How do you get a small protein to hold a surface that offers both bare backbone, which needs hydrogen-bond partners, and greasy helix faces, which need covering? That was the problem at this site on 3-oxoacyl-[acyl-carrier-protein] reductase from Pseudomonadota. The structures and binding effects below all came from computation, not from experiment.

Target sequence: MNNAGISPKSGADGRRAEAWEMPPEEWRRVIDVNLTGAFNCVRALSPGMKAQGKGRIVNIASVAGRTYCDIVGVHYAASKAALIGFTKHLAGELGPYGITVNAIAPGRIDTPMMRGTASTANEAVRLSTPLRRLGQPEEVAATCVFLTSDASAFVTGQVVDVAGGWLMT

Starting 76-residue minibinder: GDERVIVTDPDGDFYRIDRIDDDVLRLVVVPVDPDDEDDENVKPKHIINIGSDDEDAEANRAYLDAIFELLIELFS

Predicted structure:
């Protein structure tokens, strides 16, 4: 299951699997990669950051972790929602050591997959978004760089939606 | 495939940006001292967890590329 920038598509006609038909091994794989992977990284690297007394951790979540998104499977949504709780809890644990932990929840972003889709799908996204456009990957990146800079030193435990107002929390 | 780039910020400090681009997409920014030949035990300053290669892969790779390029530009 590669690549169109979408969660595994094991459902009928290449769509995401419905919850009642989702193979259990697909569920386990997505949870393990998306959530356990972030945990393993923090477990391995945070001791070094703690010893330095400073650091910045940014996790890329998704708007699918906050609200219904019809193009992803429930395992993806669950893993991205869990990253939000993971982020907030780690911010509390690591804050005393000068480490901030934040997440970004990207919404409707212009990717190679989106450029290949019908213009009517892109128009629907535009009309449903207060800023009336898709976001760009560089806009997600700019928010990430802010969250890794000293300008954001008092920002921790936050989830920043980068969604053009499509989602407000 | 992993990739490492050494960059220097405007203040003259050196950093190594580790780009992890395998099953997991991640950037790790590590301060380094170019005069310290034993600097392999440097502690990360920034960790950016993006996601997996097989979930939302095109978007996650676009984020990886854009963040990586912007970090390099900020240090140049």
């Amino acid at each position: 299951m590669n690549n169109a920038g979408i969660s595994p598509k094991s459902g009928a006609d290449g769509r995401r699997a419905e919850a009642w038909e989702m193979p259990p091994e697909e569920w386990r794989r997505v949870i393990d990669v998306n959530l356990t992977g972030a945990f393993n990284c923090v477990r391995a690297l945070s001791p070094g950051m703690k010893a330095q007394g400073k650091g910045r951790i940014v996790n890329i979540a998704s708007v699918a972790g906050r609200t219904y998104c019809d193009i992803v499977g429930v395992h993806y949504a669950a893993s991205k929602a869990a990253l939000i709780g993971f982020t907030k809890h780690l911010a509390g644990e690591l804050g005393p050591y000068g480490i901030t932990v934040n997440a970004i929840a990207p919404g409707r972003i212009d990717t190679p997959m989106m450029r290949g889709t019908a213009s009517t799908a892109n128009e629907a996204v535009r009309l449903s978004t207060p800023l009336r456009r898709l976001g760009q990957p560089e806009e997600v990146a700019a928010t990430c760089v802010f969250l890794t800079s000293d300008a954001s030193a008092f920002v921790t435990g936050q989830v920043v939606d980068v969604a053009g107002g499509w989602l407000m929390t | 495939g992993d990739e490492r780039v050494i960059v220097t910020d405007p203040d003259g400090d050196f950093y190594r940006i580790d780009r992890i681009d395998d099953d997991v997409l991640r950037l790790v920014v590590v301060p380094v001292d170019p005069d310290d030949e034993d600097d392999e035990n440097v502690k990360p300053k920034h960790i950016i967890n993006i996601g997996s290669d097989d979930e939302d892969a095109e978007a996650n790779r676009a984020y990886l590329d854009a963040i990586f390029e912007l970090l390099i530009e900020l240090f140049s």

In the starting model, the binder's fourth strand paired with the target strand running from R56 to I60, while the binder's first helix lay across the target helix spanning P137 to T148. This was the first baseline, and each design made a single swap in the best sequence so far.

In the computational screen, D54I was predicted to weaken binding severely. Binder D54 sat in a loop and only grazed the target's I6 and P8, yet the variant could not be placed reliably. Such light contacts didn't explain the loss.

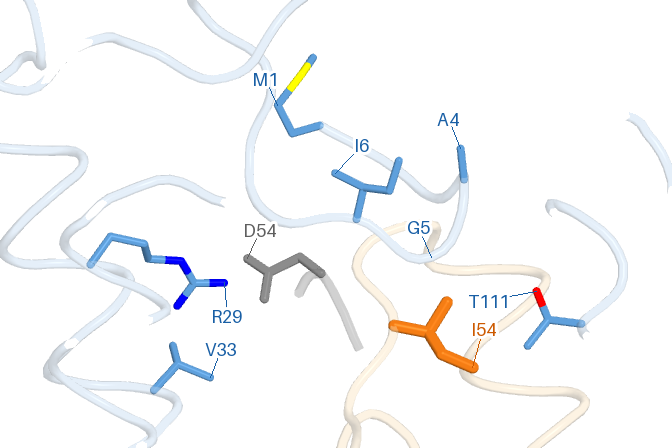
D54I overlaid on the baseline pose near target I6, R29 and V33, with the old side chain gray, the new one orange and target residues blue. Throughout, dashed lines are the polar contacts of just the one model drawn; the text counts only contacts that most of the models share.

With H46E, the modelled binder held the target far less firmly. On the pairing strand, H46 had rested against the target's R56 and T148 and hydrogen-bonded to the T148 backbone. Glutamate gave no dependable pose despite the nearby arginine, suggesting that a charge was hard to accommodate here.

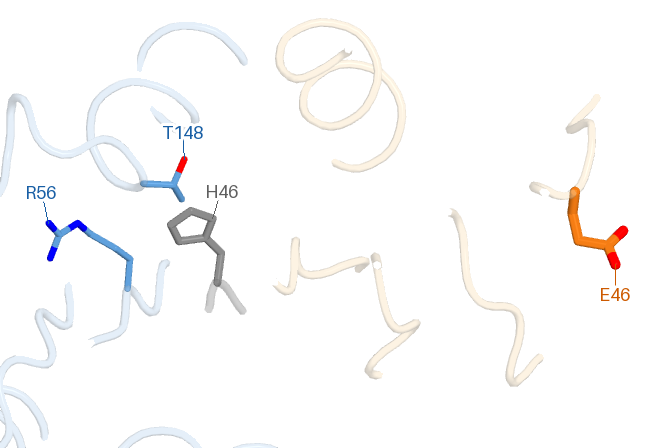
H46E overlaid on the baseline pose, with target R56 and T148.

The predicted consequence of P44L was much weaker binding. This loop proline had nestled against the target's L45 and M49, and the leucine variant found no convincing fit. Leucine is also nonpolar, so the proline ring's shape or rigidity probably mattered.

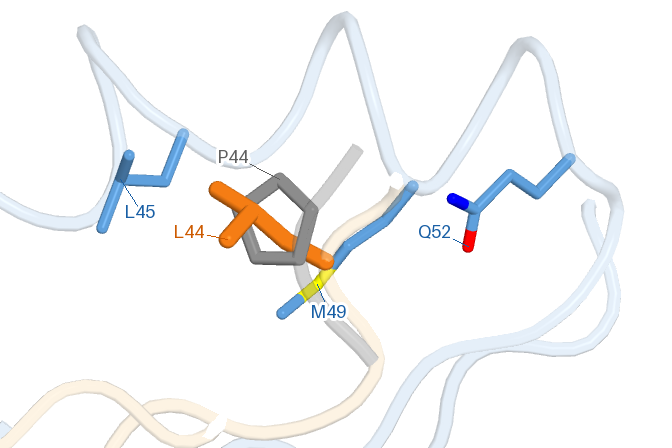
P44L beside target L45, M49 and Q52.

In silico, the I48E variant's affinity fell far below the baseline's. I48 had reached from the pairing strand to the target's C144 and T148, whereas glutamate left the complex poorly defined. Pressing a carboxylate against that patch likely meant shedding water for little return.

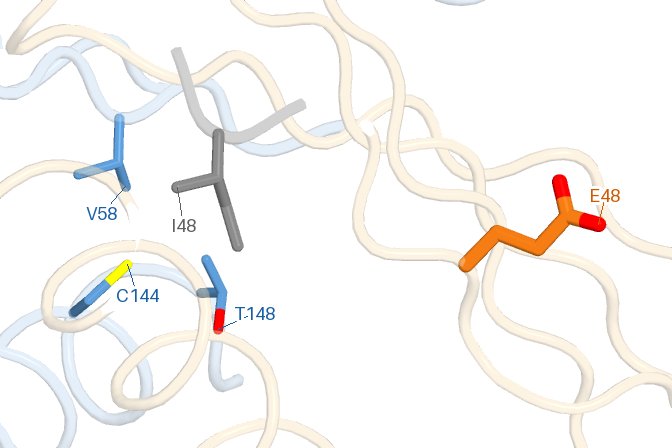
I48E overlaid on the baseline pose, with target V58, C144 and T148.

E58R came out as strongly unfavorable for predicted binding. E58, on the binder's helix, had merely brushed the target's P112, and the arginine variant had no trustworthy placement. The swap reversed a charge, but the contacts offered no clear explanation.

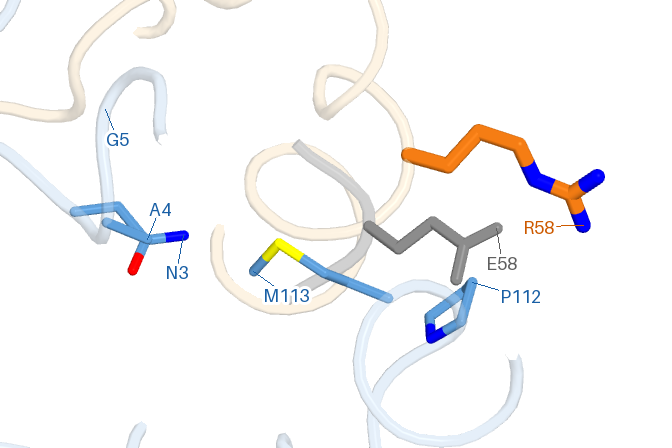
E58R near target P112 and M113.

Next to the baseline, the I67Y variant was expected to bind worse. I67 had fitted against the target's A141 and C144 where the helices met, and with tyrosine the docking became uncertain. The ring may have been too bulky for that close approach.

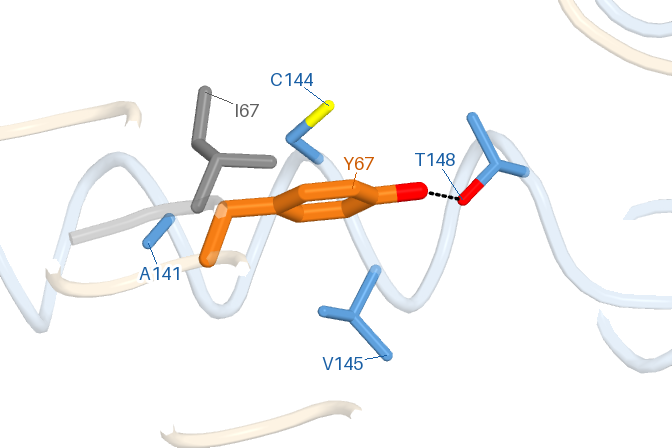
I67Y with target A141, C144, V145 and T148.

The screen predicted that L71A would weaken binding sharply. L71 made only glancing contact with the target's V145, but the alanine variant had no reliable pose. Leucine may have supported the binder's own helix packing, though the interface contacts couldn't establish that.

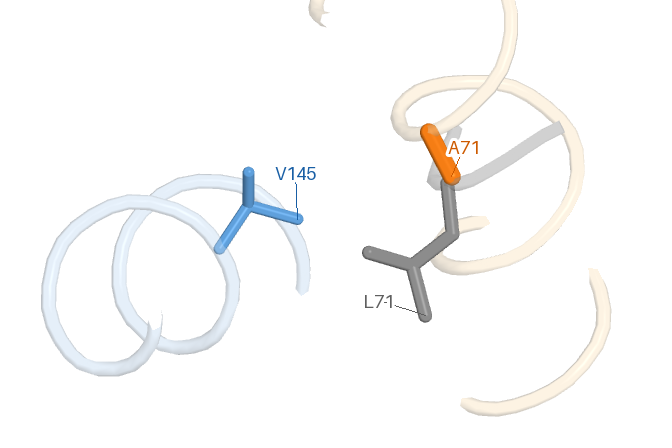
L71A beside target V145.

With L70R, the binder was predicted to hold the target more firmly. Arginine lay against the same target residues on the facing helix as leucine had: A141, A142 and V145. Its long hydrocarbon stem plausibly covered them while the charged tip reached water. Elsewhere, binder I47 gained contact with target C41, and binder I50 gained a backbone hydrogen bond to target K80, so a small shift in seating may have contributed. This design became the baseline.

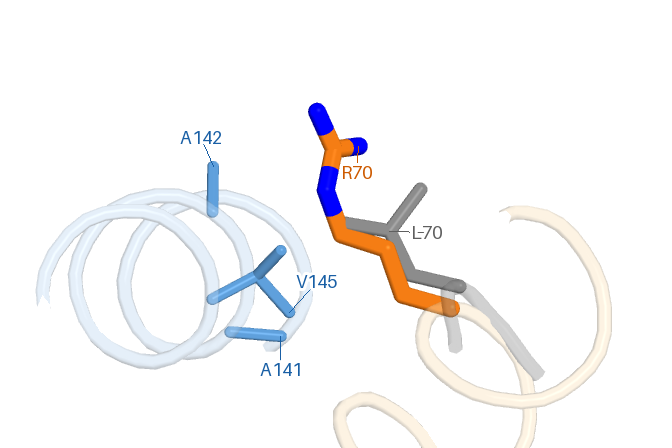
L70R with target A141, A142 and V145.

The computed consequence of E55D was a steep loss of binding. In this baseline, loop residue E55 had no consistent target contact, yet shortening it by a methylene left the pose unresolved. The contacts didn't account for that.

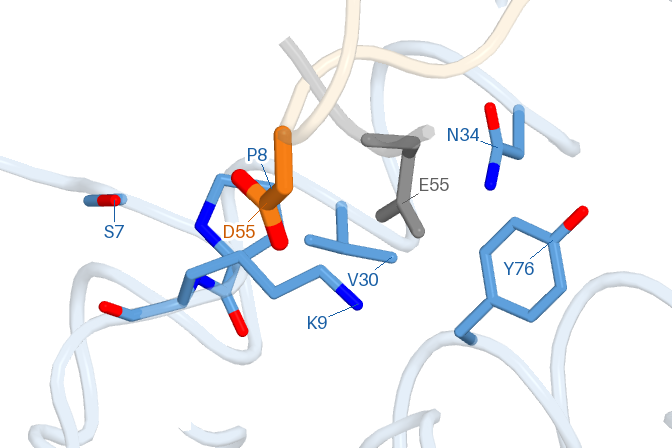
E55D overlaid on the baseline pose near target P8, K9 and Y76.

In silico, the D56S variant's affinity dropped well below the baseline's. Binder D56 had just skimmed the target's M113, and serine made no steady contact. Farther off, binder R26 lost its hydrogen bond to the target's G37 backbone, and binder P44 lost its backbone hydrogen bond to target Q52. The aspartate may therefore have helped set the loop and, through it, the binder's orientation.

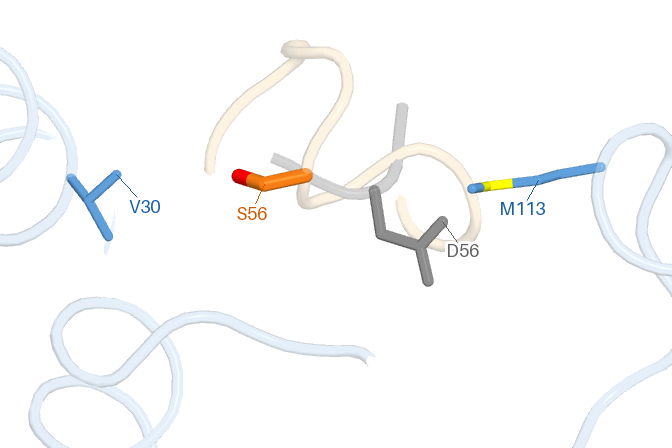
D56S with target V30 and M113.

L71A, now on the L70R background, was strongly unfavorable in the prediction. Here L71 lightly touched the target's V145 and T148, and alanine again gave no credible pose. The repeat suggested that this leucine mattered more than its contacts implied.

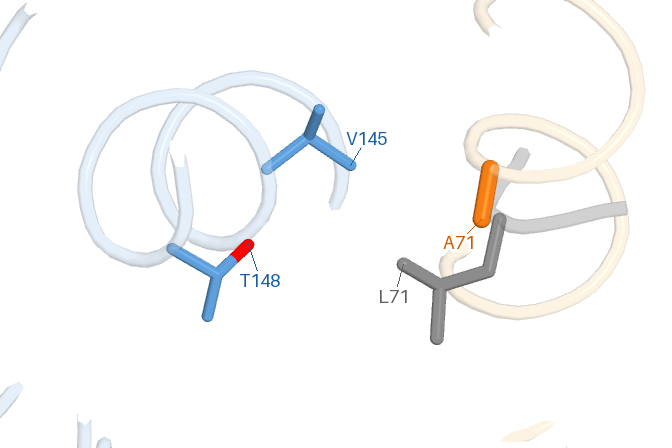
L71A with target V145 and T148.

Next to the baseline, the S52Q variant was predicted to bind about equally well. On the pairing strand, S52 sat against the target's V33 and made a backbone hydrogen bond to N34. Glutamine kept both and added a side-chain hydrogen bond to N34, which perhaps only replaced bonds to water. The baseline kept serine.

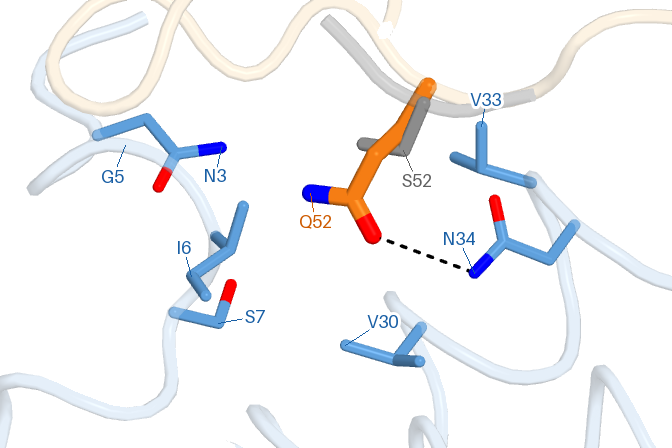
S52Q near target V30, V33 and N34.

In the screen, H46I was predicted to strengthen binding greatly. Isoleucine stayed against the target's T148 but gave up histidine's hydrogen bond to that residue's backbone and its contact with target R56. A shorter contact list didn't explain the gain. My inference is that a nonpolar, β-branched side chain suited both the strand and its snug surroundings better than histidine or glutamate. The new baseline carried H46I and L70R.

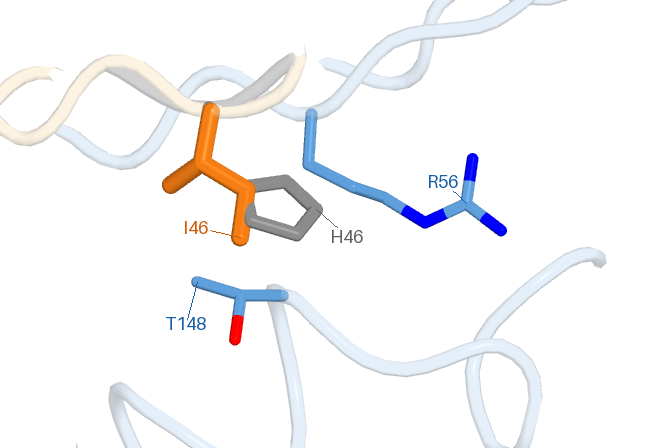
H46I with target R56 and T148.

With I50V, the modelled binder held the target about as firmly as before. Both side chains leaned from the pairing strand onto the target's I60, so isoleucine's extra carbon apparently added little. The swap was not kept.

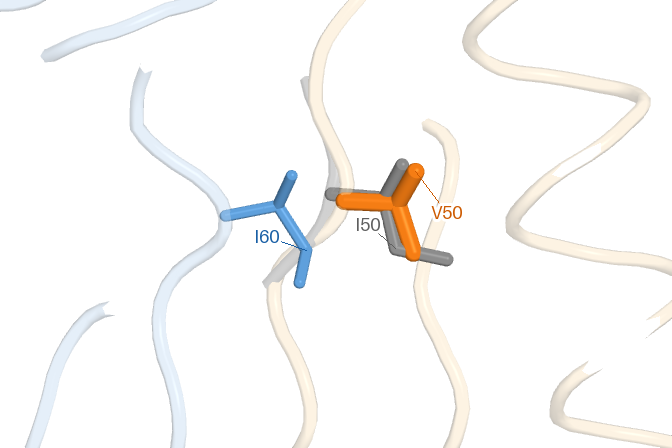
I50V beside target I60.

The predicted consequence of I47K was drastically weakened binding. I47 had paired its backbone with the target's R56 and V58 while its side chain settled among C41, L45, M49 and I57. The lysine variant could not be docked with any certainty, most likely because that hydrophobic pocket offered nothing to offset a buried charge.

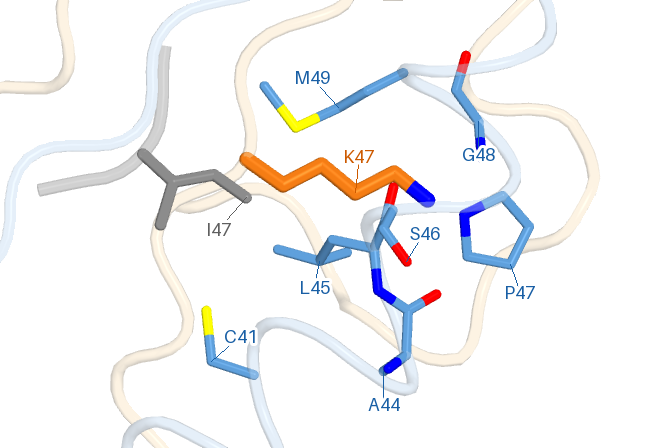
I47K overlaid on the baseline pose, with target C41, L45 and M49.

In silico, the I46K variant's affinity declined steeply from the baseline's. Where isoleucine had rested on the target's T148, lysine left no well-defined complex. Together with H46E, this suggested that the position disliked charge of either sign.

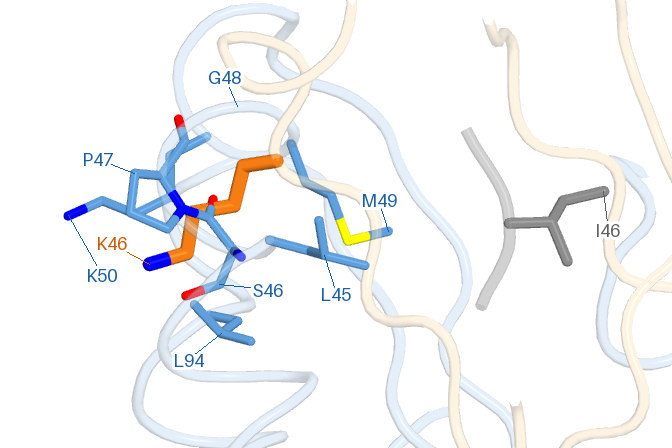
I46K overlaid on the baseline pose near target L45, M49 and K50.

S52I had essentially no effect on predicted binding. In this baseline, serine touched the target's V33 and bonded to N34 through both backbone and side chain. Isoleucine kept the backbone bond, lost the other, and spread over the target's R29, V30, V33 and N34. The trade seemed to be even, and serine stayed.

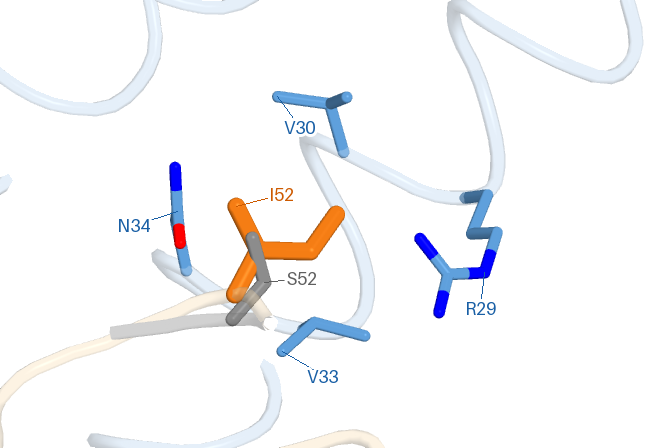
S52I with target R29, V30, V33 and N34.

Next to the baseline, the I50L variant was expected to bind about equally well. Leucine met the target's I60 just as isoleucine and valine had, so the exact branching seemed unimportant. The baseline was unchanged.

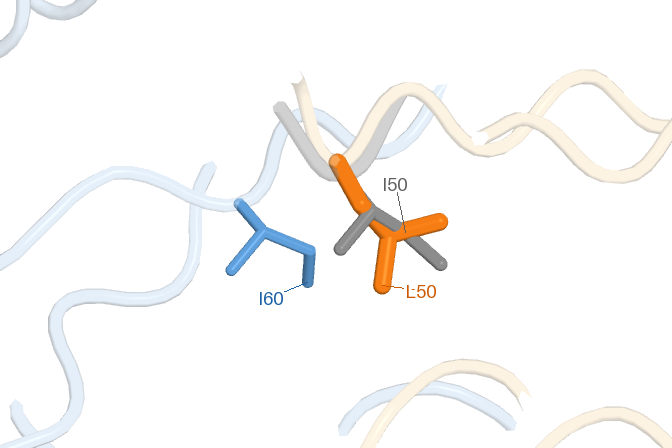
I50L beside target I60.

The best design overall carried L70R and H46I. It had a confidently modelled interface and was predicted to bind far better than the start.

Final sequence: GDERVIVTDPDGDFYRIDRIDDDVLRLVVVPVDPDDEDDENVKPKIIINIGSDDEDAEANRAYLDAIFERLIELFS

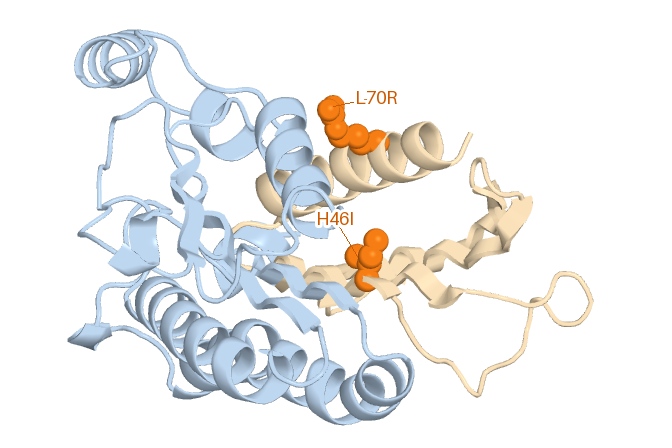
The whole final complex, with the target pale blue, the binder pale orange and the side chains that differ from the start as orange spheres.

So what did this target want? The predictions favored a binder strand whose K45, I47 and N49 paired with the target backbone at R56, V58 and I60, with isoleucines at 46, 47 and 48 and proline at 44 leading in. Every charge tried at 46 through 48 was heavily penalized. Binder position 50 accepted isoleucine, valine or leucine, and 52 accepted serine, glutamine or isoleucine, with the backbone bond to target N34 retained throughout.

On the binder's helix, the models favored compact isoleucine over tyrosine at 67, arginine over leucine at 70, and leucine over alanine at 71. Binder Y63 lay against the target's I60, P106, I109, P137 and V140, although no swap tested it.

The predictions also argued for keeping the binder's acidic D54, E55, D56 and E58. In the final model, D54 formed a salt bridge with target R29, E55 and D56 met target Y76, and E58 rested on target P112. Their contacts varied between models, but every swap tried there was costly, so sparse contact was a poor guide to what could safely change.